# Shaping a minibinder against PsbQ

The target is PsbQ, a photosystem II protein from cyanobacteria. Its site combines an N-terminal loop with neighbouring helices bearing both hydrophobic and charged side chains.

Target sequence: MLRVPGVVADLTTSLTVEEKVAFRRQSIRVMKEQFELATVAAKAQDYAIARDNFFVPGRRIWFMFGGTIKRQSPTLYEPLQSRLNRINTSLGQSRPQQNALMSDLQEVNRLMQQAVTTSDANL

Starting binder, 69 residues: MKTDFTDEEQMAIVIRAVREFVKALKKEFPDISKDELEEFARDFISAFAKRLPDSPNADDILKKVFKNL

Predicted complex (target, then binder):
């Protein structure tokens, strides 16, 4: 349904360059923080809390902002998109496969740290 | 280059960014429902608002996003 992550946000925005950079940096940090909370909850097998913390960054913020990551760091984008899709599917099930879910979340957390570093280094 | 926006300035930036994104979605997907747009905006805004010390009311923020849309 909503198909154009990040590209749409760049088309019509009235934000200055400084405001766009601030918005990008904050959004990526919000994503990282929420994924970390989802990981803690998933480790405790509290899948309701894991879903609550995952779905906003993994579906809403990523939808708006993933295109920016793709342009700035395509080697980060592809594995992030792949793992986020797997996690989204897993958390949509009534009983996620715990080991696979934790592996995917841990990899997302590693990649998100790189995304923060890349975002801070770019205009 | 300025990167040290206050919490208030940052929320204003977020509101403007989400507002522009909603406008673009309506233009590109004319059949998108109002409920889908509001769900997107609320989810997005709430993630930023709850990081603030005062946790501003998401309904008030949503009014600003959808004003004159």

All structures and binding effects here are computed, not measured. Each step changes the baseline, the best design so far. Target residues are marked as such; all others are the binder's.

## Facing the target's N-terminal loop

Problem 1. F5 touches target E18, E19 and A22, A24 has no stable partner, and F40 meets target R60, F63 and M64. What is the verdict on F5Y, A24E and F40Y?

Solution. Detrimental, as predicted by the calculation. Y5 keeps only target A22, E24 reaches target L11, and Y40 trades target F63 and M64 for L2 and R3. Lost hydrophobic packing may outweigh the gains.

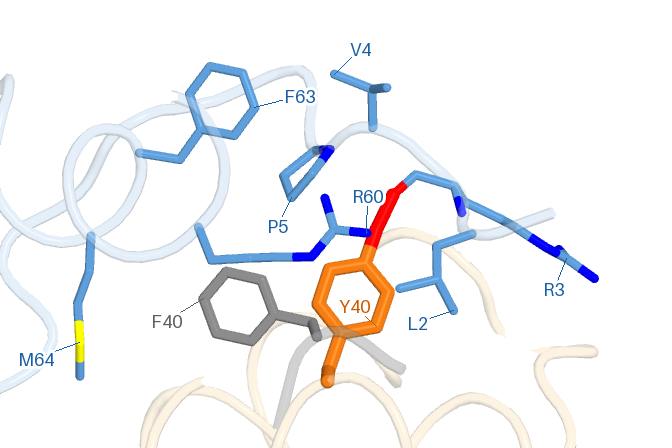
F40Y near target R3, R60 and M64, with the old side chain gray, the new orange and target residues blue. Dashes in these pictures mark polar contacts in a single prediction; some don't hold up in repeat predictions, and the text doesn't count them.

Problem 2. A17 touches target F23, and F21 meets target V8, F63 and M64. Where does A17Y with F21Y stand against the baseline?

Solution. Behind it, in the prediction. Y17 gains contacts, including a hydrogen bond to target M64's backbone, but Y21 leaves target V8 and F63. Two tyrosines may crowd this patch.

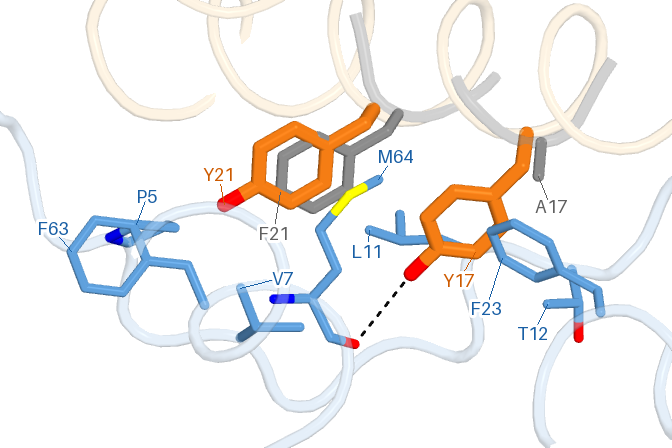
F21Y and A17Y near target L11, F23 and M64.

Problem 3. E20 touches target T13, L25 grazes target F63, and R51 meets target V30 and forms a salt bridge with E33. True or false: E20D, L25I and R51E together strengthen binding.

Solution. True, predicted binding improves, and this becomes the baseline. D20 hydrogen-bonds to the backbone of target T13 and S14 and to the S14 side chain. I25 has no lasting contact, and E51 faces the like charge of target E33. The shorter aspartate's fit plausibly drives the gain, though it is not tested alone.

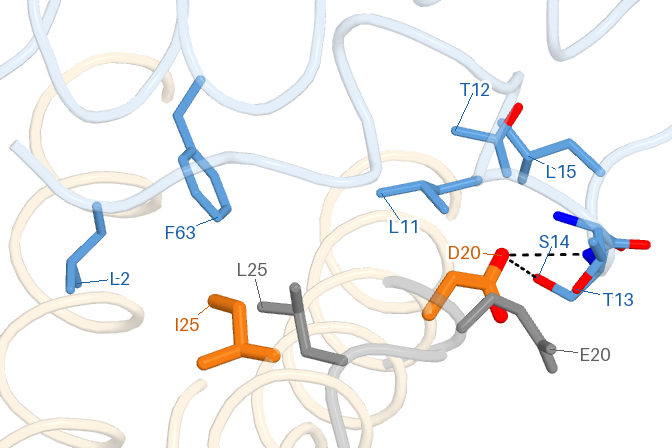
E20D and L25I near target T13, S14 and F63.

## Around the central target helix

Problem 4. F48 lies against target F23, Q26, S27, V30 and I61, while L52 brushes target Q26. Are F48L and L52N together positive, negative or null for affinity?

Solution. Negative, by prediction. L48 loses target I61 despite making a backbone hydrogen bond to target Q26, and N52 has no partner. Leucine probably covers this surface less fully.

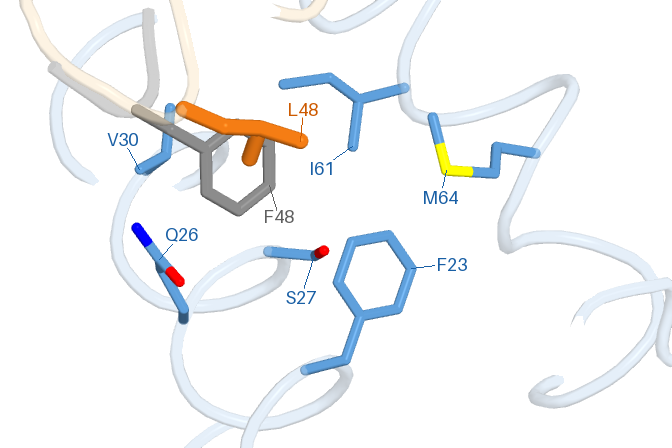
F48L near target Q26, V30 and I61.

Problem 5. A17 rests on target F23, and F29 skims target L2 and R3. Will A17G and F29D let the binder engage more strongly?

Solution. Yes, modelled binding is stronger, and both changes carry forward. G17 only grazes the target, D29 touches target L2, and F21 gains target V8 and F65. Removing a methyl group may let F21 settle better, though either change could be responsible.

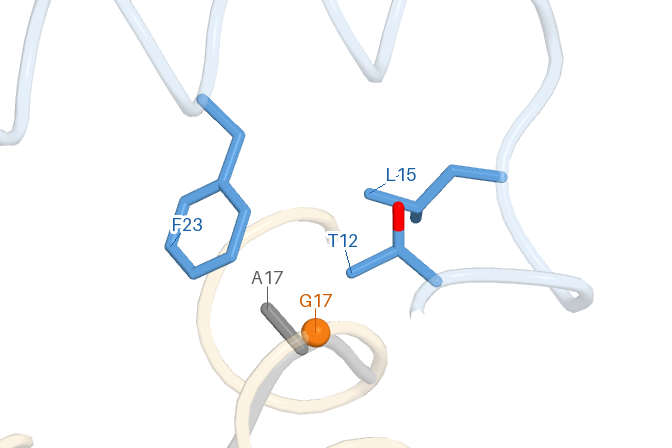
A17G near target T12, L15 and F23.

Problem 6. E28 touches target P5, and F48 covers target Q26, S27 and V30. What is the verdict on E28Q with F48L?

Solution. Predicted to be strongly detrimental. Q28 leaves target P5, L48 loses target S27, and A47's backbone hydrogen bond to target Q34 disappears. Both helices seem to lose grip.

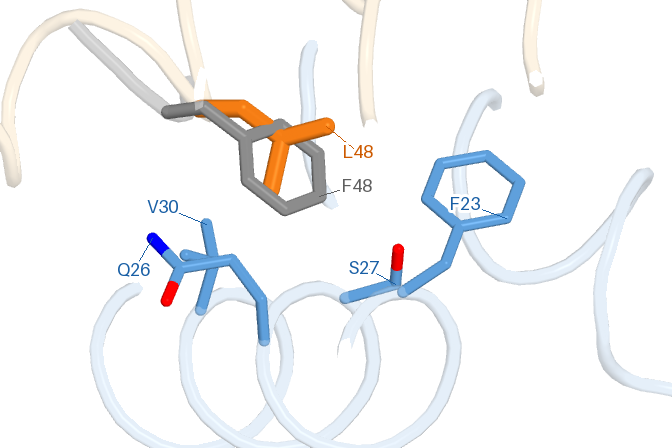
F48L near target Q26, S27 and V30.

Problem 7. Q10 touches target Q26, and A24 touches target L11. Where do Q10M and A24E leave the design?

Solution. Behind the baseline in computed binding. M10 adds target A22 and E24 keeps target L11, but F21 loses target T12 and F23. A charge beside leucine may be unfavorable.

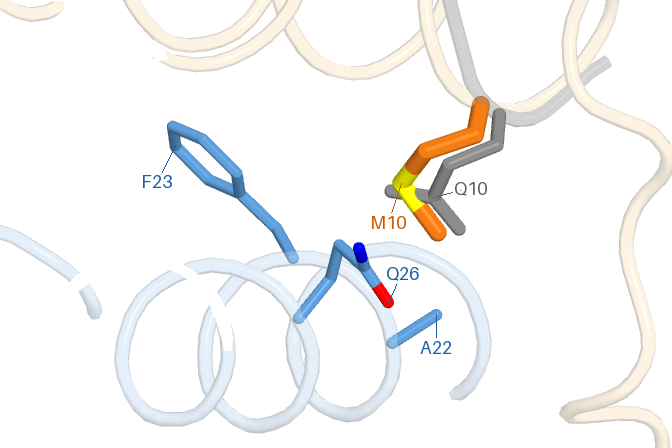
Q10M near target A22, F23 and Q26.

Problem 8. K2 grazes target E18, F48 covers target Q26, S27 and V30, and L52 lacks a steady partner. True or false: K2R, F48L and L52N strengthen binding.

Solution. False; predicted binding gets much weaker. R2 and N52 add nothing, L48 shifts from target V30 toward F23 and I61, and A47 loses its hydrogen bond. The missing ring is a likely cause.

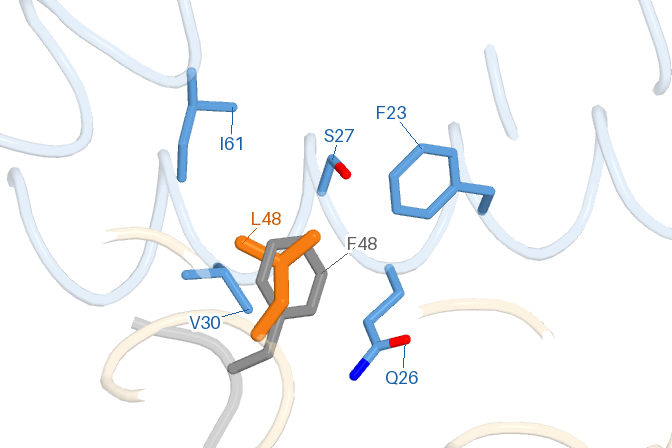
F48L near target F23, S27 and I61.

Problem 9. M1 nestles among target V17, E18, V21 and L123, A24 touches target L11, and F48 covers target Q26, S27 and V30. How do M1L, A24E and F48L rate for affinity?

Solution. Strongly negative in the model. L1 makes only glancing contact, E24 stays on target L11, and L48 loses target S27. Packing probably suffers at both leucines.

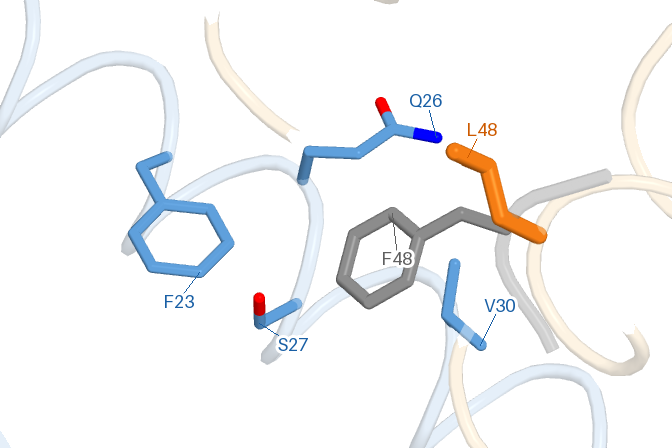
F48L near target F23, Q26 and V30.

## The hydrophobic middle

Problem 10. F21 contacts target V8, L11, T12, F23, M64 and F65. F40 and F44 share target R60 and M64, with F44 also reaching target F23, I61 and F65. Will F21Y, F40L and F44K tighten binding?

Solution. No, it is expected to be far weaker. No reliable bound arrangement emerges, so contacts cannot explain the result. Burying lysine in a hydrophobic patch near target R60 is plausibly costly.

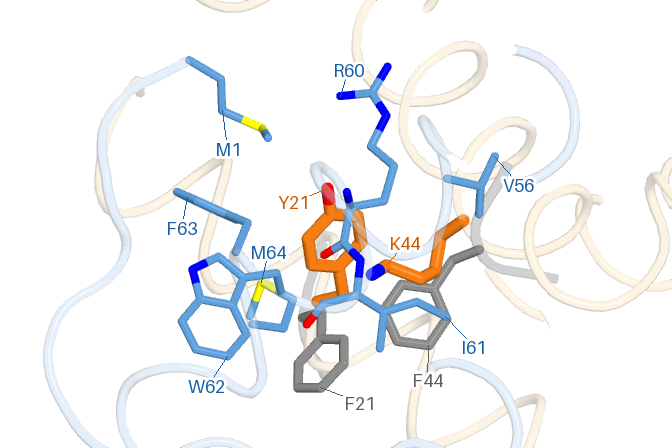
F21Y and F44K, laid onto the earlier design's pose, near target R60, I61 and M64.

Problem 11. R16 meets target S14 and L15 and forms a salt bridge with target E19; F21 and F48 occupy the patches just described. What is the verdict on R16Y, F21E and F48S?

Solution. Severely detrimental to predicted binding. The binder shifts: Y16 lies along the target's loop, E21 retains only target F65, and S48 hydrogen-bonds to target Q26. Polar contacts apparently cannot replace two rings and a salt bridge.

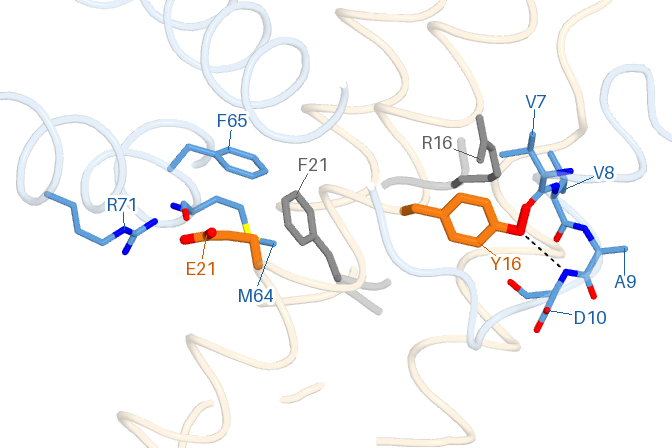
R16Y and F21E near target V7, D10 and F65.

Problem 12. F21 spans the target's loop and helices, E36 has no stable contact, and E51 sits near target E33. Where does the F21W, E36D, E51Q variant stand?

Solution. Far behind the baseline, as modelled. Q51 hydrogen-bonds to target E33 and D36 stays unengaged, but W21 keeps only target F23 and M64. Tryptophan may be too bulky.

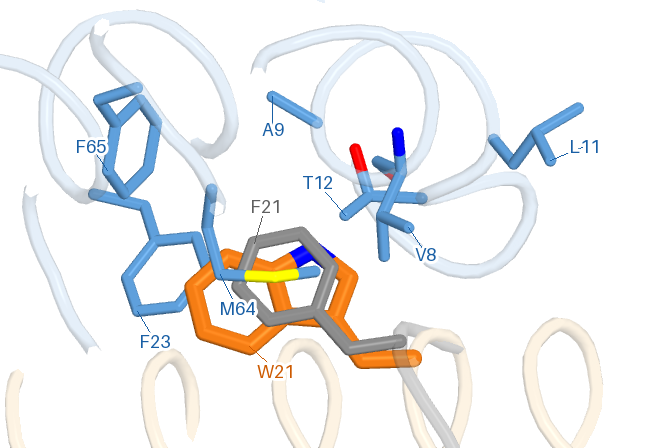
F21W near target V8, F23 and M64.

## The rim and its links to the middle

Problem 13. I13 touches target L15, E19 and F23, V14 touches target F23, and A47's backbone hydrogen-bonds to target Q34. True or false: I13A, V14I and A47P strengthen binding.

Solution. False; computed binding drops sharply. A13 keeps only target E19, I14 stays on target F23, and P47 meets target V30, Q34 and V56 without the hydrogen bond. Alanine likely leaves a gap, and proline may strain its helix.

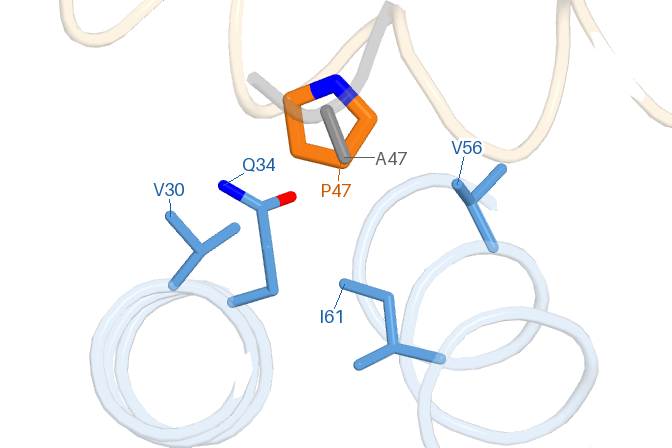
A47P near target V30, Q34 and V56.

Problem 14. M1 contacts target V17, E18, V21 and L123, while V18 grazes target F23. How do M1F and V18M rate for affinity?

Solution. Predicted to be very negative. F1 disengages, M18 reaches target M64, and F21 loses target T12, F23 and F65. The terminal ring may fit poorly, while M18 may displace F21.

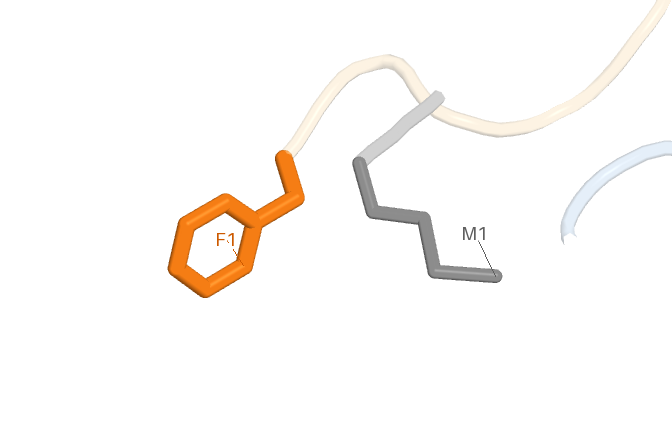
M1F, with the old binder laid onto the new pose and no target residue close enough to draw.

Problem 15. K2 brushes target E18, Q10 touches target Q26, and F40 rests on target R60 and M64. Will K2R, Q10M and F40Y make the binder engage more strongly?

Solution. No, much less strongly by prediction. R2's backbone hydrogen-bonds to target E18, and M10 adds target A22. Y40 bonds to target R3 but again leaves target M64, suggesting that its hydroxyl draws the ring away.

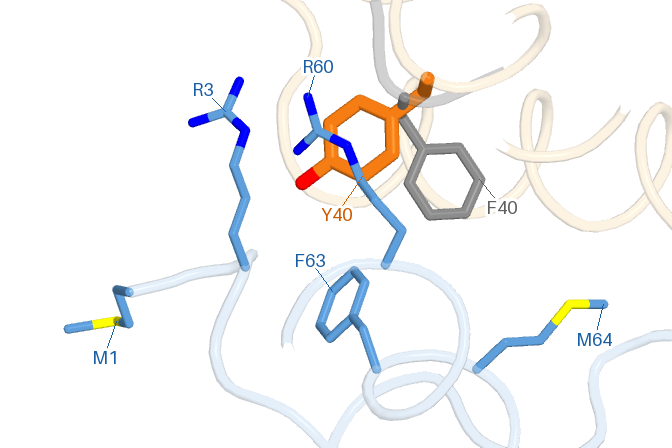
F40Y near target R3, R60 and M64.

Problem 16. K2 skims target E18, D20 hydrogen-bonds to target T13 and S14, and E39 pairs with target R60. What is the verdict on K2Y, D20S and E39A?

Solution. Highly detrimental in the model. Y2 only grazes target R25, S20 and A39 lose their partners, and M1 sheds contacts. Losing both polar anchors probably matters.

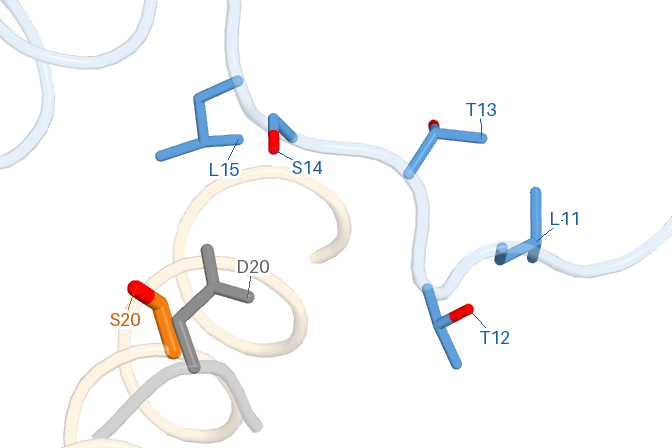
D20S near target T12, T13 and S14.

Problem 17. I25 touches target V4 and F63, and F44 sits among target F23, R60, I61, M64 and F65. Where does I25V with F44Y stand?

Solution. Far behind the baseline in predicted binding. V25 moves to target L2, while Y44 hydrogen-bonds to target S27 and loses target F65. The new bond may not repay the disturbed packing.

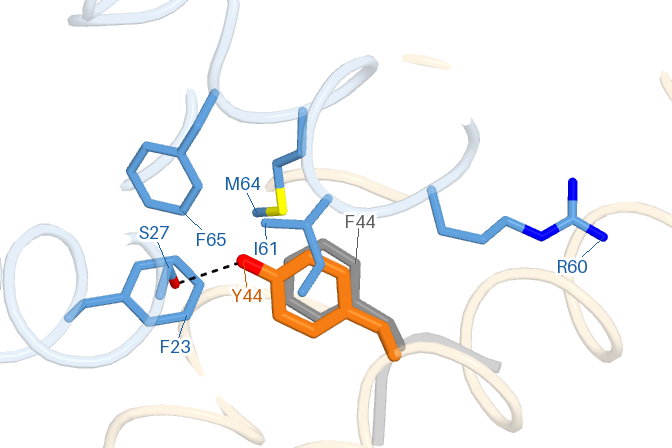
F44Y near target S27, M64 and F65.

## What the target wants

The best design comes from step 5, carries A17G, E20D, L25I, F29D and R51E, and is predicted to bind far better than the start.

Final sequence: MKTDFTDEEQMAIVIRGVRDFVKAIKKEDPDISKDELEEFARDFISAFAKELPDSPNADDILKKVFKNL

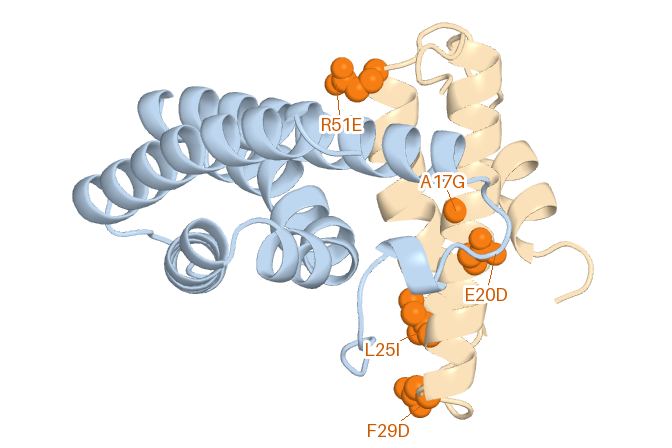
The final complex, with the target pale blue, the binder pale orange and side chains differing from the start as orange spheres.

Because changes come in groups, preferences at single positions are inferences. The predictions favor phenylalanine at binder positions 21, 40 and 44, around target M64, and at 48, against target Q26, S27 and V30. They also favor a tiny residue at 17 and aspartate at 20, bonding to the target's loop. At the rim, they favor keeping M1 and I13 for packing, R16 opposite target E19, and acidic residues opposite target R60.

They disfavor variants that shrink, enlarge or add polarity to those phenylalanines, or place glutamate at 24. Extra hydrogen bonds do not appear to make up for disrupted hydrophobic packing.